An arginine on one of the target's helices offers a binder both a charged tip and a long stem to lie against. Beside it are small hydrophobic side chains, and beyond those, glutamates. The target is a CATRA-Associated Small Protein domain-containing protein from Micromonosporaceae, and our 92-residue minibinder faces it with two helices.

Target: MTTAREIIFRAVAEETDLLLSRVETWQLPPDRWPAVDAALAEVAGAMAAGDAAALRSAAALLESTGPGRITRLGAEPPQGPPPPIRDRIVRIAHRRSEPPPPSPESESDGND

Starting binder: QDIEKRLRILIVRLRIVFRFWKRVIKQLIKELKKKKKDKKKDEEIKEIIKEIIKFYLDGIAELLRMLKEVLKEKKKKKKDDDDRDLDDYLDA

The two are predicted to dock like this:
Amino acid sequence: MTTAREIIFRAVAEETDLLLSRVETWQLPPDRWPAVDAALAEVAGAMAAGDAAALRSAAALLESTGPGRITRLGAEPPQGPPPPIRDRIVRIAHRRSEPPPPSPESESDGND
Amino acid sequence: QDIEKRLRILIVRLRIVFRFWKRVIKQLIKELKKKKKDKKKDEEIKEIIKEIIKFYLDGIAELLRMLKEVLKEKKKKKKDDDDRDLDDYLDA
């Protein structure tokens, strides 16, 4: 018997896992990663609580910390996730289920 | 500048609400295919649909509350800036 709460949370968690895969590929100035980590902490907490509304809000916050649409000015030396942040991403993503096998994608940056 | 950044964050949140809604609908359709044989499930399915709609509407309502807070914060900051702009206006 699958409840509405279970259906909603499963769907929201799946979308969040896809977002986490993208976060692993982000290249951001080092001073941007603490905000990403704070959002990841909220994602982890919502996942542990099984709270779909909190997870949706945390995922939206997380996406908003990523590459900005208009911040093409002053490119600072970008880097991928620092090791503690990368470890958090991996633990969250593996908690629910395995992500689908990644396919090579030839899409552009796509924030325009 | 600051308000523009906050509005862009709300646009991202709106896109997330829509993407998650689409995924929830897809999951519901999958569950409906499994439970098609049970006539007692009609009332359960109706309740599930109500909860899914509520989840979406709650997400939109949260975005509206956040927009209201952004506009209220900017109105207060604008009032402080208006005091300085009034001095500039009087000089001009």

Every structure and change in binding here is computed, with nothing measured at the bench. That arginine is the target's R56. Edits always belong to the binder, and each variant is built on the template, the best design so far.

D58, on the binder's second helix, only grazes target R56. Can the D58W variant out-bind the template? No, it is predicted to fall short. It has no reliable placement, so we can only suspect that an acid suits the arginine's neighborhood better than a bulky ring.

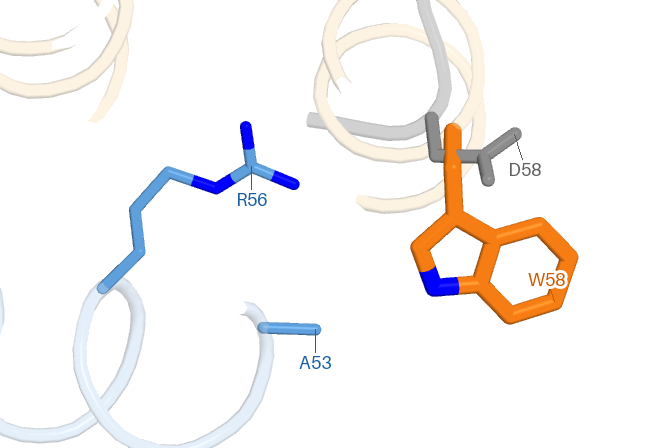
D58W near target A53 and R56, with the old side chain gray, the new one orange and target residues blue. In every panel, a dashed line is a polar contact in that particular model; a bond that most other predictions lack is treated as absent in the text.

R13, on the first helix, rests on target A60. Is R13L enhancing, neutral or detrimental for predicted affinity? Strongly detrimental. No dependable complex emerges, perhaps because leucine lacks arginine's reach and polar tip.

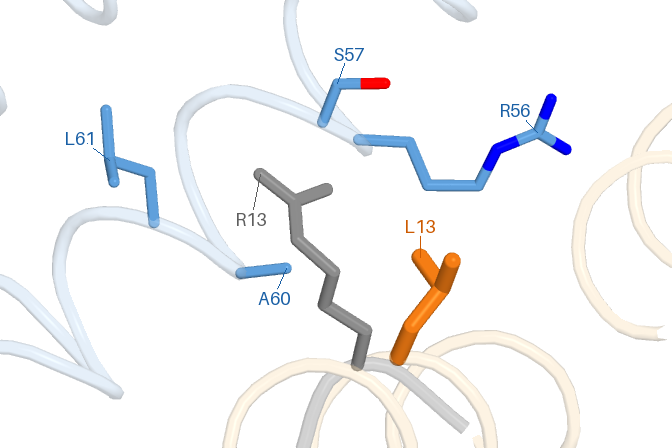
R13L with target R56, S57, A60 and L61.

F55, on the second helix, nestles among target I8, V12, A52, A53 and R56, with a backbone hydrogen bond to the last. Does F55M cost us anything? Yes, much of the predicted binding is lost. The docking becomes uncertain, suggesting that a flexible chain cannot replace the broad ring.

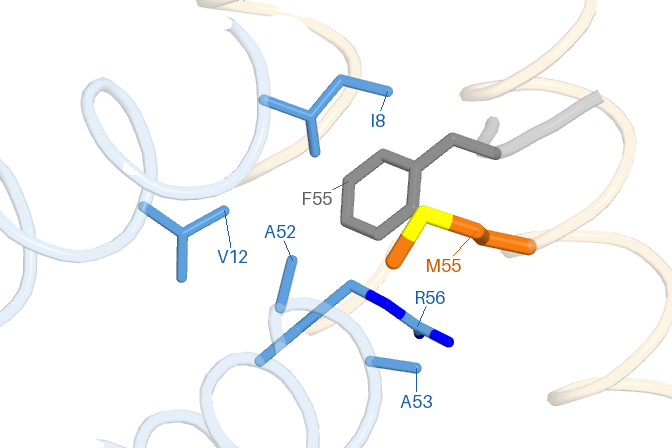
F55M with target I8, V12, A52, A53 and R56.

I16, on the first helix, touches target A60 and E63. Can I16V out-bind the template? Yes, it is predicted to, and we keep the edit. Valine touches the same residues, so the contacts do not explain the gain.

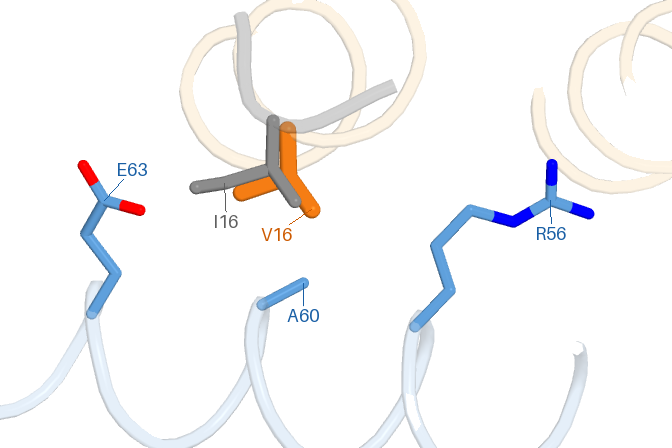
I16V with target R56, A60 and E63.

R23, on the first helix, lies against target A11 and forms salt bridges with target E14 and E15, while the binder's F55 covers its hydrophobic patch. How would you classify R23I with F55E? Strongly detrimental to modelled affinity. The binder shifts, isoleucine merely touches target E15, and glutamate trades the ring's packing for a salt bridge with target R56. Either loss could be responsible.

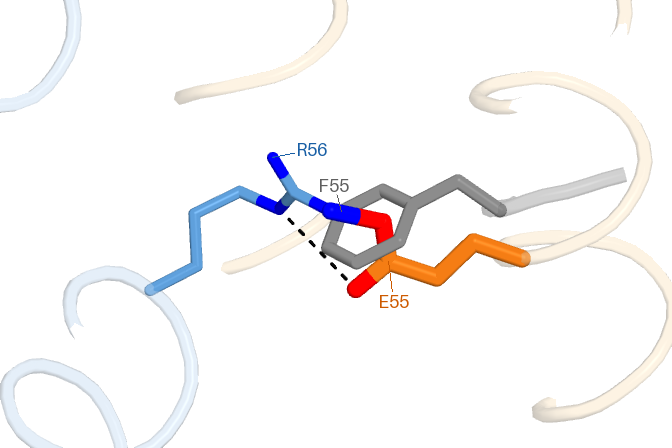
F55E with target R56, the old binder overlaid on the new pose.

F20, on the first helix, sits among target V12, E15, R56 and A59. Does F20D cost us binding? Yes, the predicted loss is large. No trustworthy arrangement appears, plausibly because aspartate removes hydrophobic surface and brings negative charge near target E15.

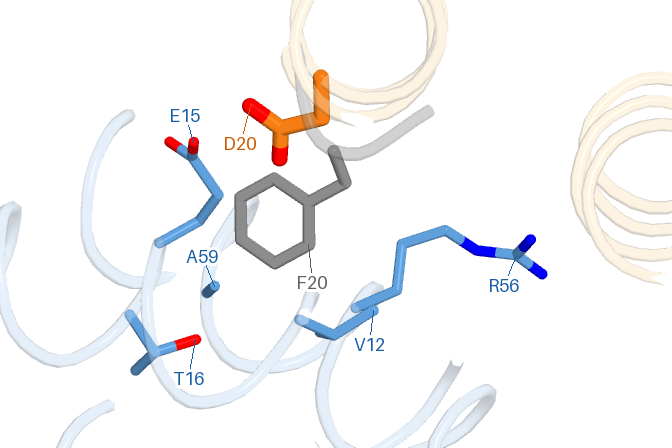
F20D with target V12, E15, T16, R56 and A59.

R19, on the first helix, forms salt bridges with target E15 and E63. Can R19E beat the template? No, its computed binding falls far short. Glutamate finds no lasting partner, and the binder's V12, V24 and Q27 also lose contacts. Repulsion between acids is a likely cause.

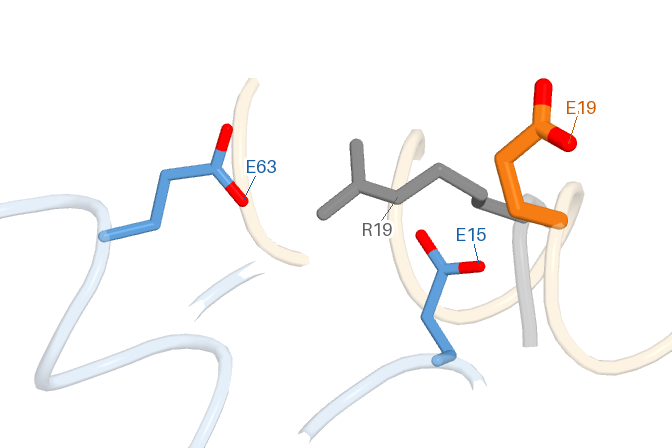
R19E with target E15 and E63.

Take that same bridging R19, along with G59, which skims target R56 from the second helix. Is R19Y with G59Y enhancing, neutral or detrimental? Severely detrimental, by prediction. The binder cannot be placed with confidence, and lost salt bridges, crowding where glycine was, or both may be why.

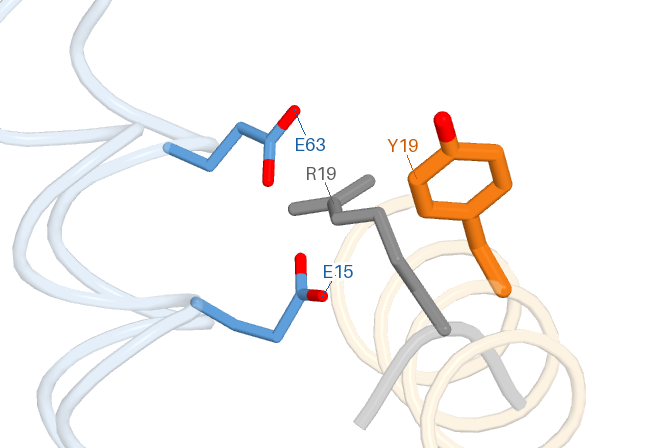
R19Y with target E15 and E63.

Q27, on the first helix, leans on target I7 and R10. Is there a price for Q27F? No, predicted binding holds, and the template stays. The ring meets target R10, A11 and E14 but leaves I7, apparently an even trade.

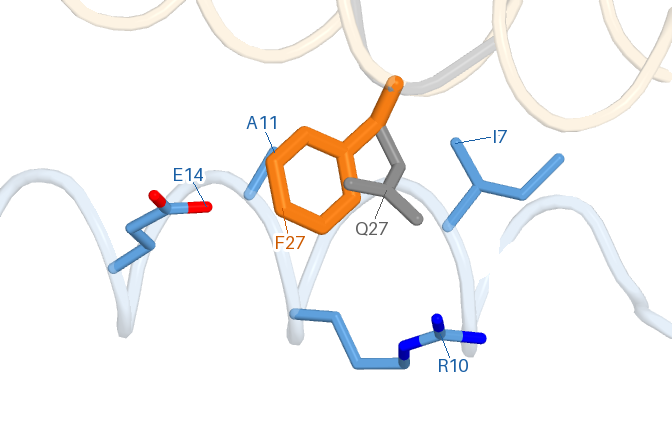
Q27F with target I7, R10, A11 and E14.

Can Q27W, replacing the same glutamine beside target I7 and R10, out-bind the template? No, the prediction is a tie, so glutamine remains. Tryptophan touches target R10 and A11 and hydrogen-bonds to target E14. This position seems to accept rings without rewarding them.

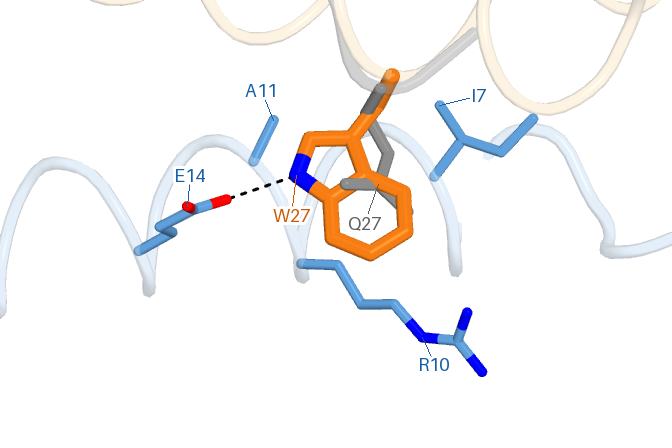
Q27W with target I7, R10, A11 and E14.

R8, on the first helix, sits near the like charge of target R69, and F55 fills the patch by target I8 and V12. Does R8L with F55M cost us anything? Yes, a great deal of modelled binding. No convincing complex forms. F55M did similar damage alone, so it is the likely cause, and removing the repulsion does not rescue it.

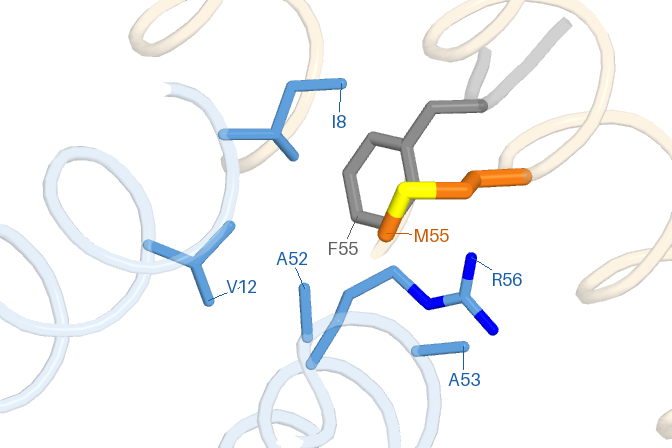
F55M in the paired variant, with target I8, V12, A52, A53 and R56.

Return to F20, lodged among target V12, E15, R56 and A59. Where would you class F20A? As strongly detrimental to predicted affinity. The binder's position is left in doubt. Alanine adds no charge, so lost bulk alone seems enough to do harm.

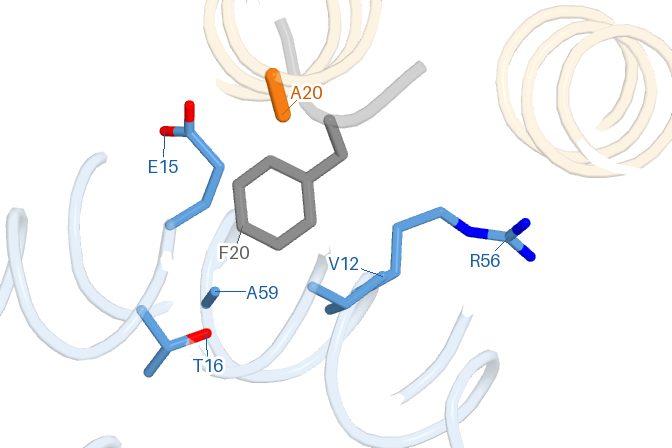
F20A with target V12, E15, T16, R56 and A59.

Can F20M, replacing that ring amid the same neighbors, out-bind the template? Yes, in the prediction it can, and it becomes the template. Methionine keeps target V12, E15 and R56, while the binder's V16 picks up target A59 and its E31 lets go of target T2. A long, flexible chain may fit better than the ring while filling space that alanine and aspartate cannot.

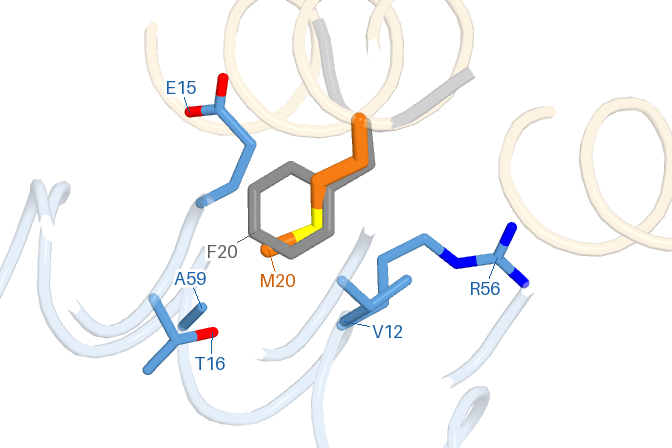
F20M with target V12, E15, T16, R56 and A59.

I3, at the start of the first helix, has no lasting contact with the target. Does I3V cost us binding? No, computed binding holds, though the edit is not kept. Valine also stays clear of the target, which probably explains the tie.

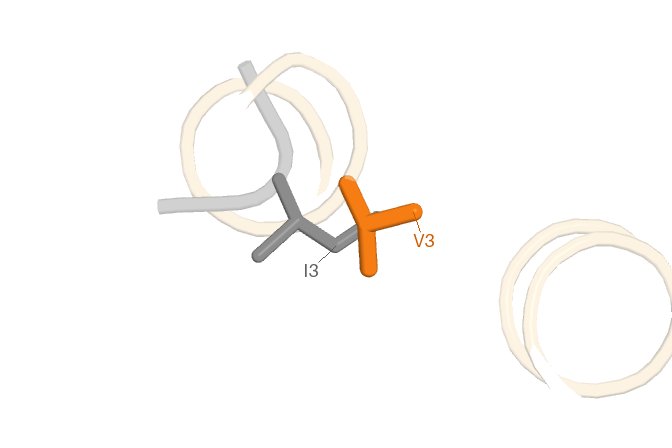
I3V, with no target residue near enough to draw.

K75, on the second helix, likewise lies off the interface. Is K75A enhancing, neutral or detrimental? Neutral for predicted affinity, leaving the template unchanged. Alanine finds no partner either, so the charge seems dispensable.

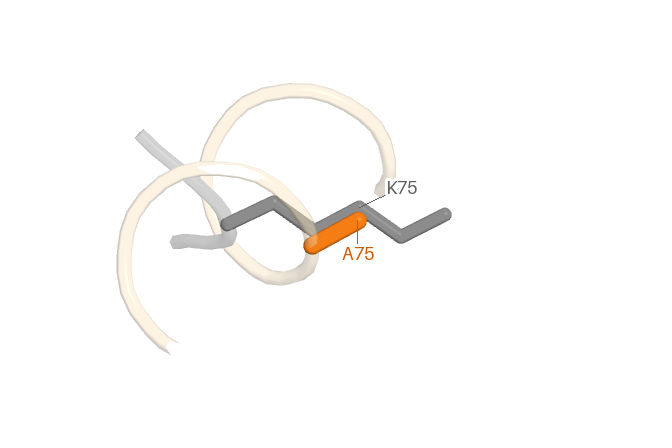
K75A, with no target residue within drawing range.

R19 bridges target E15 and E63 near the like charge of target R22, and E51, on the second helix, touches target A4. Can R19L with E51K out-bind the template? No, it is predicted to fall far short. Lysine still touches target A4, but leucine disengages and the binder shifts, gaining some contacts while its V16, M20 and R23 lose others. Lost salt bridges would fit every R19 variant, although E51K may contribute.

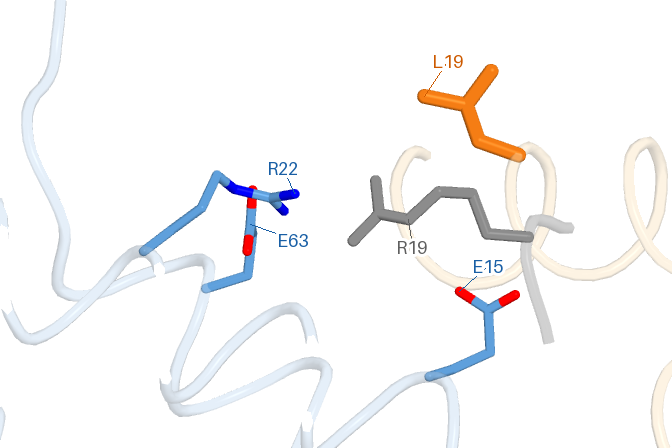
R19L with target E15, R22 and E63.

V17, on the first helix, rests against target R56. Do we pay for V17D? Yes, predicted binding drops. Aspartate touches the arginine without forming a salt bridge, while the binder's V16 loses target A59 and its E62 loses a hydrogen bond to target S57. Nonpolar contact may suit this spot better.

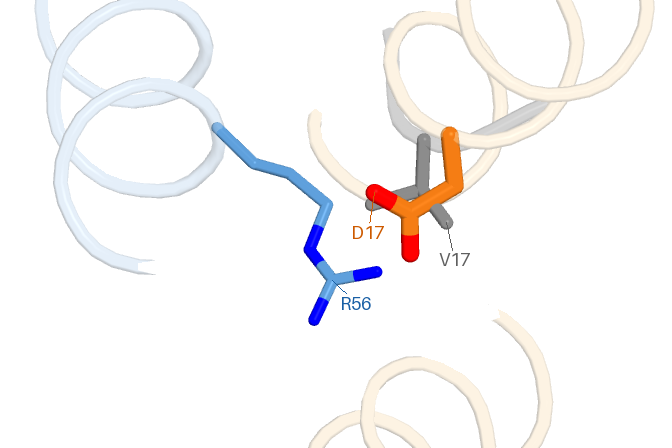
V17D with target R56.

On the first helix, K5 has no regular target partner, and V24 touches target I8 and A11. How would you classify K5T with V24T? Enhancing for predicted affinity, and both edits are kept. The binder's T5 stays off the target, its T24 touches only target I8, and its V16 loses target A59. These contacts do not explain the gain, and neither edit can be credited alone.

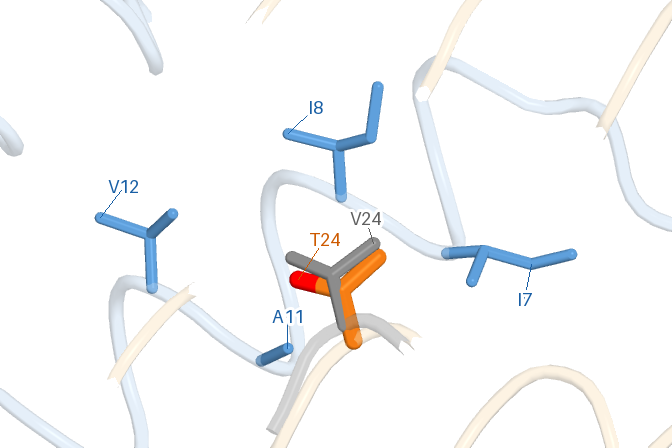
V24T with target I7, I8, A11 and V12.

The best design overall carries K5T, I16V, F20M and V24T, and is predicted to bind far better than the start.

Final binder: QDIETRLRILIVRLRVVFRMWKRTIKQLIKELKKKKKDKKKDEEIKEIIKEIIKFYLDGIAELLRMLKEVLKEKKKKKKDDDDRDLDDYLDA

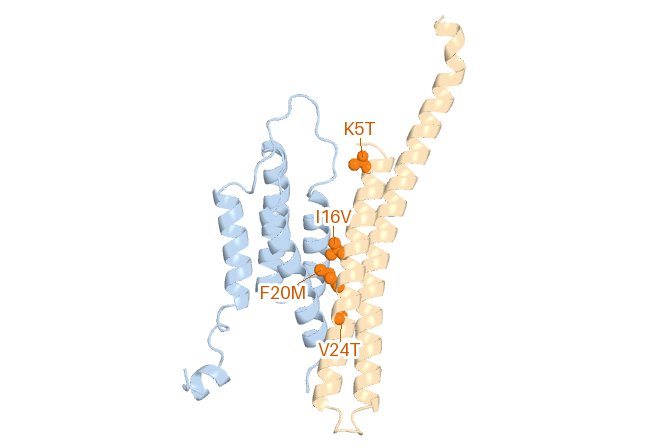
The final complex, with the target pale blue, the binder pale orange and side chains that differ from the start as orange spheres.

So what does this target want? The predictions favor a hydrophobic center, with the binder's F55 ring on the patch around target I8, V12 and R56, and a long nonpolar side chain at binder position 20, where methionine does best of those tried. Nearby, they favor valine over isoleucine at 16 and over aspartate at 17.

Around that center they favor binder arginines: R13 against target A60, R19 pairing with target E15 and E63, and probably R23 pairing with target E14 and E15, though R23 is never edited alone. The threonines at binder positions 5 and 24 are supported only as a pair, while positions 3, 27 and 75 tolerate the edits tried. The predictions argue against giving up the binder's ring at 55, making 20 small, stripping the arginine from 13 or 19, putting tryptophan at 58, or adding an acid simply because target R56 is close.